The target is a helix-turn-helix domain-containing protein from Gammaproteobacteria.

Target sequence: MAKAKEHGVKFGRPTKRTDEIDLEIYNKRKEGVPIGQLAKDYDLGSATIYRILNDVFEKVSTEATKLSLG

Starting nanobody, numbered sequentially along the chain: QVQLVESGGGSVQAGGSLRLSCAASGSISSFLGMGWFRQAPGKEREGVAALSLDTIELYYANSVKGRFTVSLDNAKNTVYLQMNSLKPEDTALYYCAAERRPPRNLLSASEYAYWGQGTQVTVSA

All structures and binding effects here are model predictions, and experiments might show something different.

## Variant 1: L53->H

If L53->H is introduced in the binder's CDR2, the predicted verdict for binding is impairment. Leucine rests against target N54, whereas the more polar histidine yields no reliable pose, so its contacts are unknown. The starting sequence remains the working design, the best so far.

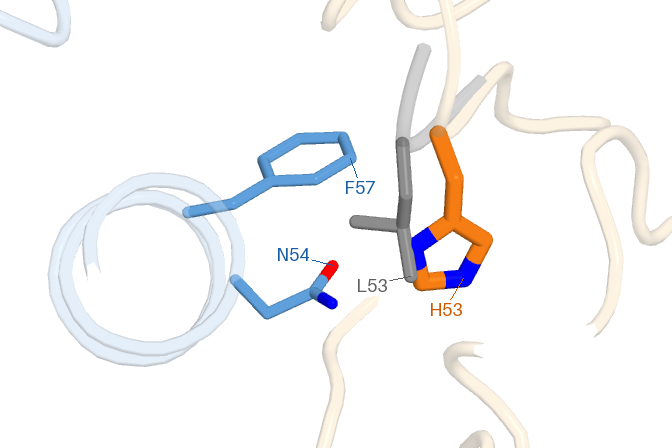
L53->H near target N54 and F57, with the old side chain gray, the new one orange and target residues blue. Each close-up shows one of several predicted models, with close polar atoms joined by dashes; a bond that most other predictions lack is treated as absent in the text.

## Variant 2: D54->R

D54->R, also in CDR2, is predicted to make the nanobody bind worse. The aspartate forms a salt bridge and a backbone hydrogen bond with target R29, plus a hydrogen bond to target Y50. Arginine gives no dependable placement, plausibly because it sets one positive charge against another.

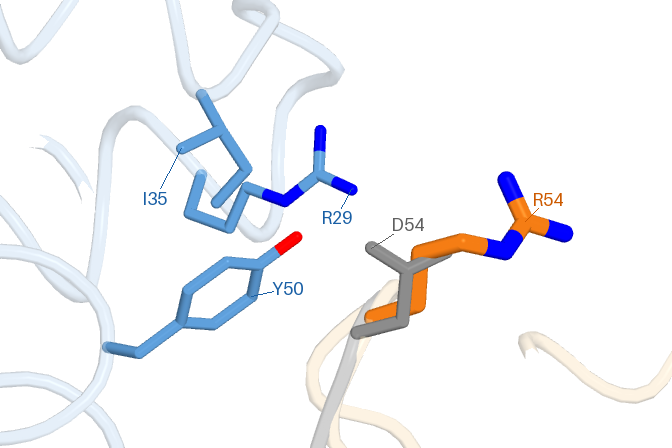
D54->R overlaid on the working design's pose, with target R29, I35 and Y50.

## Variant 3: S29->T

The binder's CDR1 is changed by S29->T, with no net effect on predicted binding. Serine only grazes target N54, while threonine, with its extra methyl group, packs against it. The added contact brings no evident benefit, and serine stays.

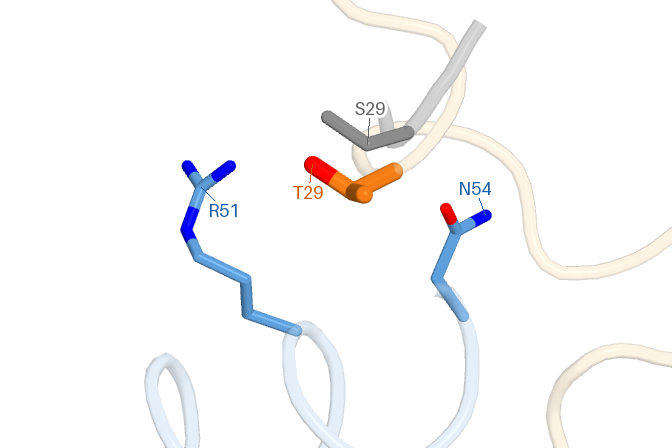
S29->T beside target R51 and N54.

## Variant 4: D54->S

With D54->S in the binder, the computed verdict is weaker binding, and no trustworthy pose emerges. Serine may be too small to make up for the aspartate's side-chain contacts with target R29 and Y50. Aspartate is retained.

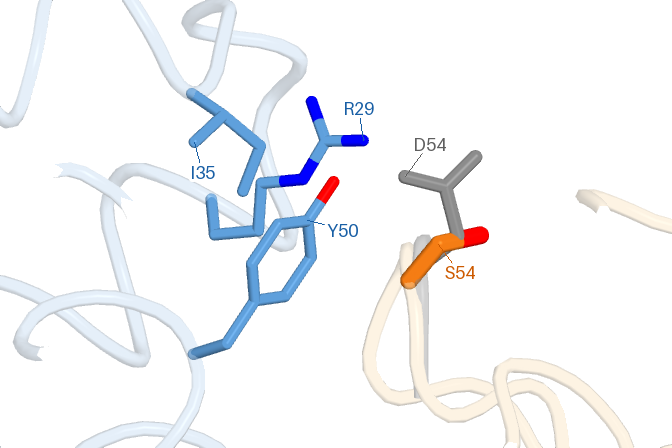
D54->S overlaid on the working design's pose, with target R29, I35 and Y50.

## Variant 5: L32->I

L32->I in CDR1 makes the binder a poorer partner in the predictions. Leucine lies against target Y50, but its isomer leaves the complex uncertain. Isoleucine is similarly hydrophobic and branches nearer the backbone, which suggests that shape matters here.

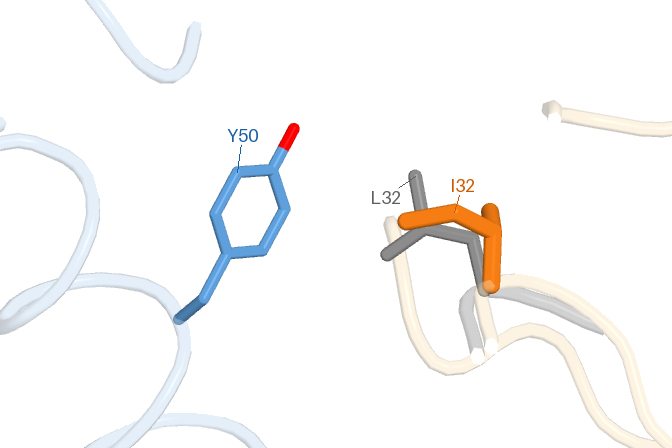
L32->I overlaid on the working design's pose, with target Y50.

## Variant 6: L32->W

The binder receives L32->W, and modelled binding suffers. Leucine's packing against target Y50 gives way to an unresolved arrangement. Neither greater bulk nor different branching helps, so the site may call for leucine's particular shape. The working design is still the starting sequence.

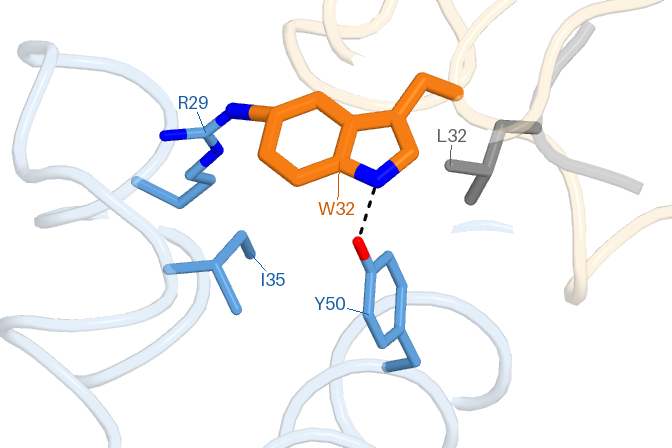
L32->W with target R29, I35 and Y50.

## Variant 7: I56->F

If I56->F is introduced in CDR2, predicted binding improves. Isoleucine touches target Y26, K30 and L53, while phenylalanine lies against target Y50, L53, N54 and F57. A broad, nonpolar ring probably suits this largely hydrophobic helical surface.

Elsewhere, binder N84 gains a hydrogen bond to target S68. Binder D54 loses its bond to target Y50, and binder L72 stops packing against target E58. F56 enters the working design.

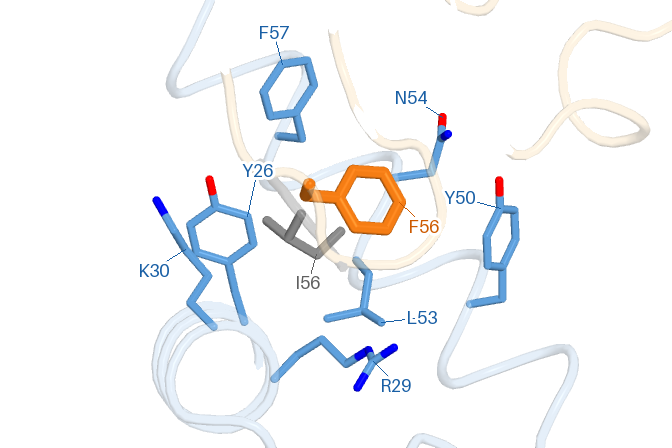
I56->F among target Y26, R29, K30, Y50, L53, N54 and F57.

## Variant 8: L58->I

L58->I in CDR2 is expected to make the nanobody bind better. Both side chains pack against target F57, but binder L53 now contacts that ring too. The altered branching may let the loop settle around it more closely. I58 is carried forward.

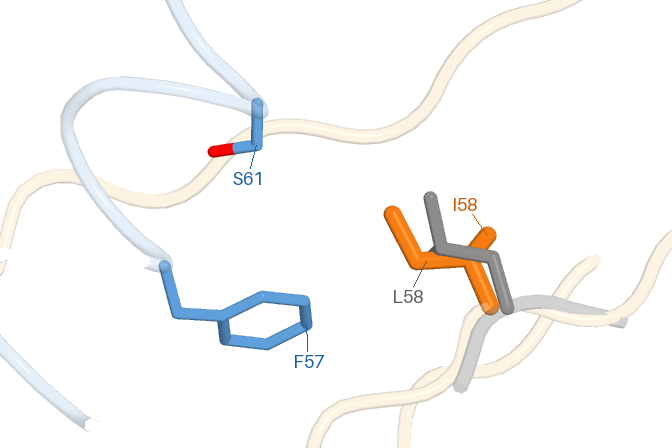
L58->I beside target F57 and S61.

## Variant 9: S29->T

The updated binder is changed by S29->T, and computed binding stays about level. Serine now brushes target Y50, and threonine makes no consistent contact. With so little interaction either way, the position seems peripheral in this design, and serine remains.

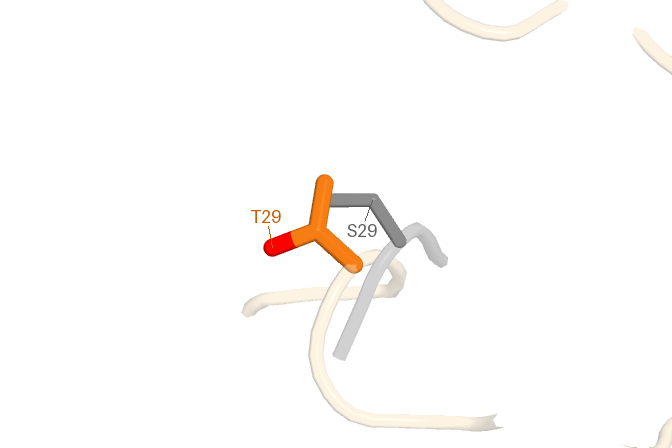
S29->T, with no target residue close enough to be drawn.

## Variant 10: L53->H

When L53->H is introduced alongside binder F56 and I58, the predicted verdict is improvement. Leucine packs against target F57 and makes a backbone hydrogen bond to target Y50. Histidine keeps the packing and bonds to target N54 instead, its polar ring apparently suiting both neighbors. Binder S29 gains a backbone hydrogen bond to target Y50, while binder N74 loses a bond to target N54.

H53 joins the working design. The same replacement hurts the starting sequence, so its value appears to depend on the surrounding loop.

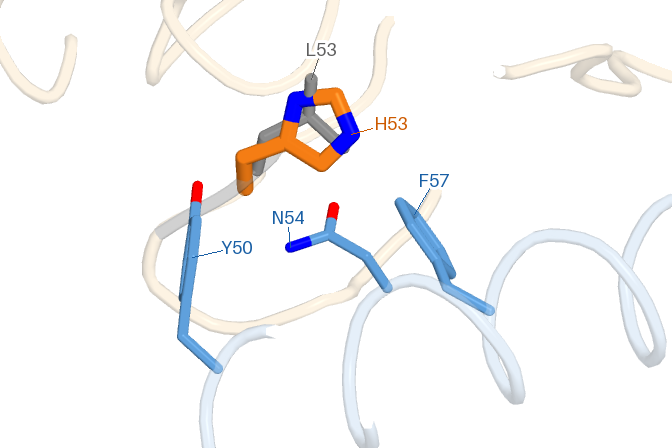
L53->H with target Y50, N54 and F57.

## Variant 11: F56->G

F56->G is predicted to make the nanobody bind far worse. Phenylalanine at this stage spans target R29, Y50, L53, N54 and F57, and glycine gives no credible pose. Removing the side chain probably empties the center of the interface and may also loosen CDR2. F56 stays.

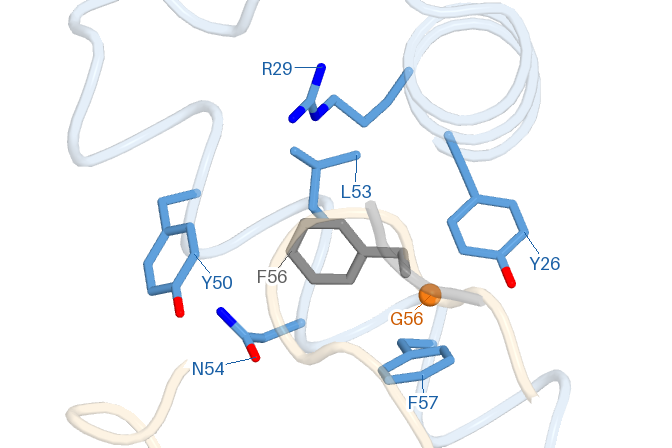
F56->G overlaid on the working design's pose, with target Y26, R29, Y50, L53, N54 and F57.

## Variant 12: I58->L

The binder is changed back by I58->L, with little consequence for predicted binding. Either isomer packs against target F57, and the variant adds a salt bridge from binder E57 to target K30. Isoleucine's earlier advantage is not apparent now that H53 is present, but the working design keeps it.

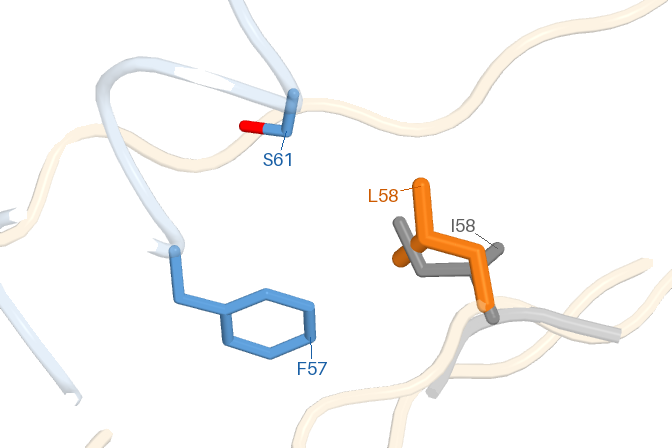
I58->L beside target F57 and S61.

## Variant 13: D54->Y

If D54->Y is introduced, the binder's modelled affinity is essentially unchanged. Tyrosine preserves the backbone hydrogen bond to target R29 but gives up the salt bridge, and binder S29 loses its backbone bond to target Y50.

Negative charge therefore seems dispensable here in this design. Arginine and serine were tried in the starting sequence, so the contrast could reflect either the side chain or the surrounding loop. D54 is retained.

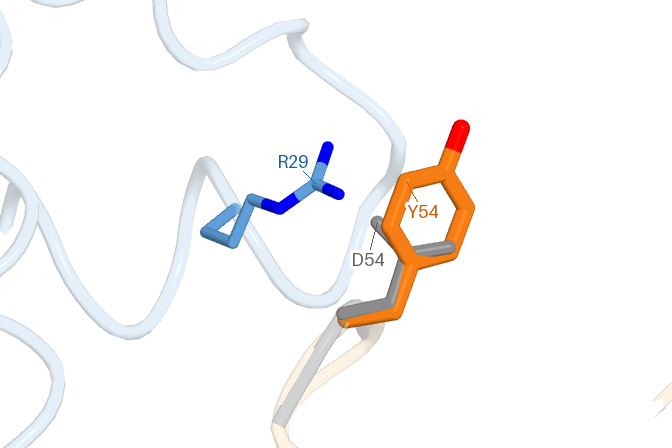
D54->Y next to target R29.

## Variant 14: F56->Y

F56->Y leaves the nanobody binding about as well in the predictions. Tyrosine keeps the packing against target R29, L53, N54 and F57 and trades target Y50 for Y26. It adds a hydrogen bond to target N54 and a backbone one to target Y26, while binder S29 loses its bond to target Y50. The shared aromatic ring is probably what counts, and phenylalanine stays.

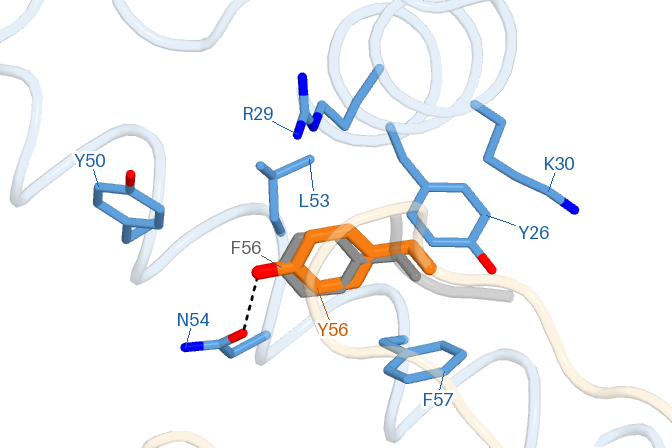
F56->Y among target Y26, R29, K30, Y50, L53, N54 and F57.

## Variant 15: L51->Y

The binder's CDR2 is changed by L51->Y, and predicted binding declines. Both residues pack against target F57, so the contacts do not explain the loss. The larger tyrosine might crowd the loop. Leucine is kept.

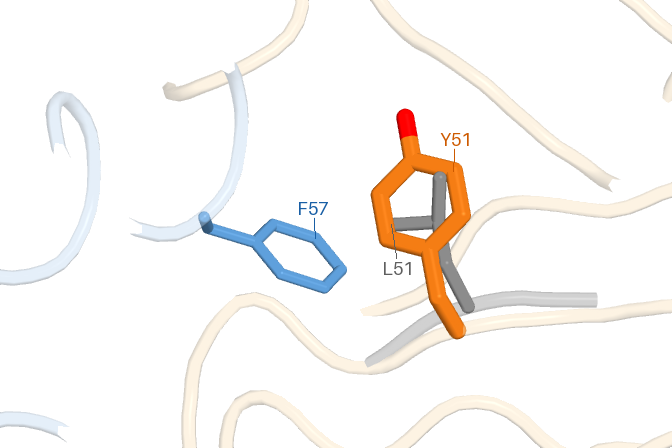
L51->Y beside target F57.

## Variant 16: S29->T and N105->D

If S29->T in CDR1 and N105->D in CDR3 are introduced together, the computed verdict is stronger binding. Threonine keeps serine's backbone hydrogen bond to target Y50 and adds packing against target N54. Binder position 105 has no persistent target contact before or after.

Both replacements enter the working design, but neither can take the credit. S29->T alone is neutral in earlier backgrounds, and N105->D has no separate test.

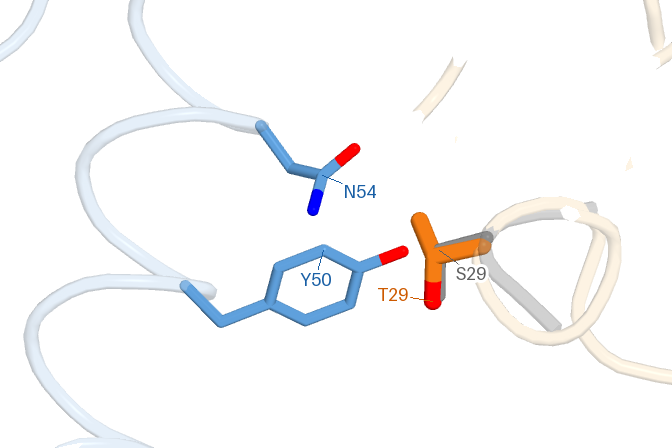
S29->T with target Y50 and N54.

## Variant 17: E57->L

E57->L in CDR2 is expected to make the nanobody bind much more weakly. In the working design, the glutamate forms a salt bridge with target K30, and with leucine the complex cannot be placed reliably. The likely cause is that a nonpolar side chain leaves the lysine without its charge partner. E57 stays.

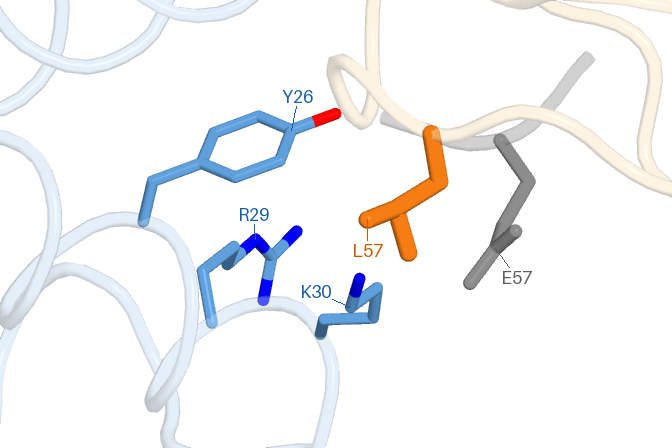
E57->L near target Y26, R29 and K30.

## What the target wants from a binder

The best design carries S29->T, L53->H, I56->F, L58->I and N105->D. It has a confidently modelled interface and is predicted to bind far better than the starting nanobody.

Final sequence: QVQLVESGGGSVQAGGSLRLSCAASGSITSFLGMGWFRQAPGKEREGVAALSHDTFEIYYANSVKGRFTVSLDNAKNTVYLQMNSLKPEDTALYYCAAERRPPRDLLSASEYAYWGQGTQVTVSA

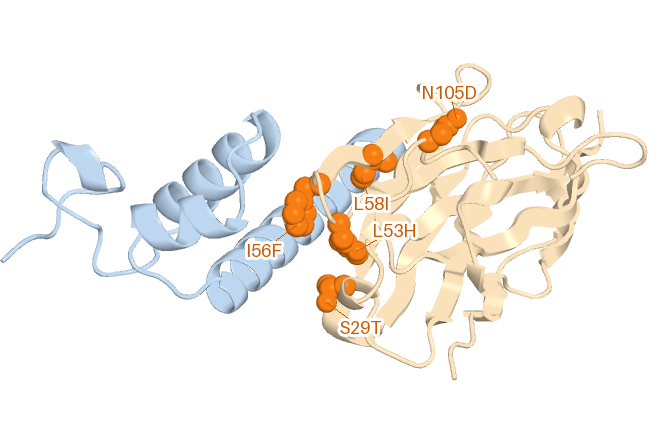
The final complex, with the target pale blue, the binder pale orange and side chains that differ from the start shown as orange spheres.

The predictions favor an interface built around CDR2. Binder position 56 wants an aromatic ring, phenylalanine or tyrosine, against target L53, N54 and F57. Target F57 is also served by leucine at binder 51 and isoleucine or leucine at binder 58. With F56 and I58 in place, histidine at binder 53 both packs against target F57 and bonds to target N54. Glutamate is favored at binder 57, opposite target K30, while binder 54 accepts aspartate or tyrosine beside target R29.

In CDR1, binder T29 contacts target Y50 and N54, though its own benefit is unproven. Binder framework residues T69, S71, L72, N74, Q82 and N84 extend the interface along the target helix from N54 to L69. None is varied, nor is binder D73, which sits near the like charge of target E58.

The predictions argue against glycine at binder 56 and leucine at 57 most strongly, and also against tyrosine at 51. In the starting background, they disfavor arginine or serine at binder 54 and isoleucine or tryptophan at 32. As binder position 53 shows, such preferences can shift when neighboring residues change.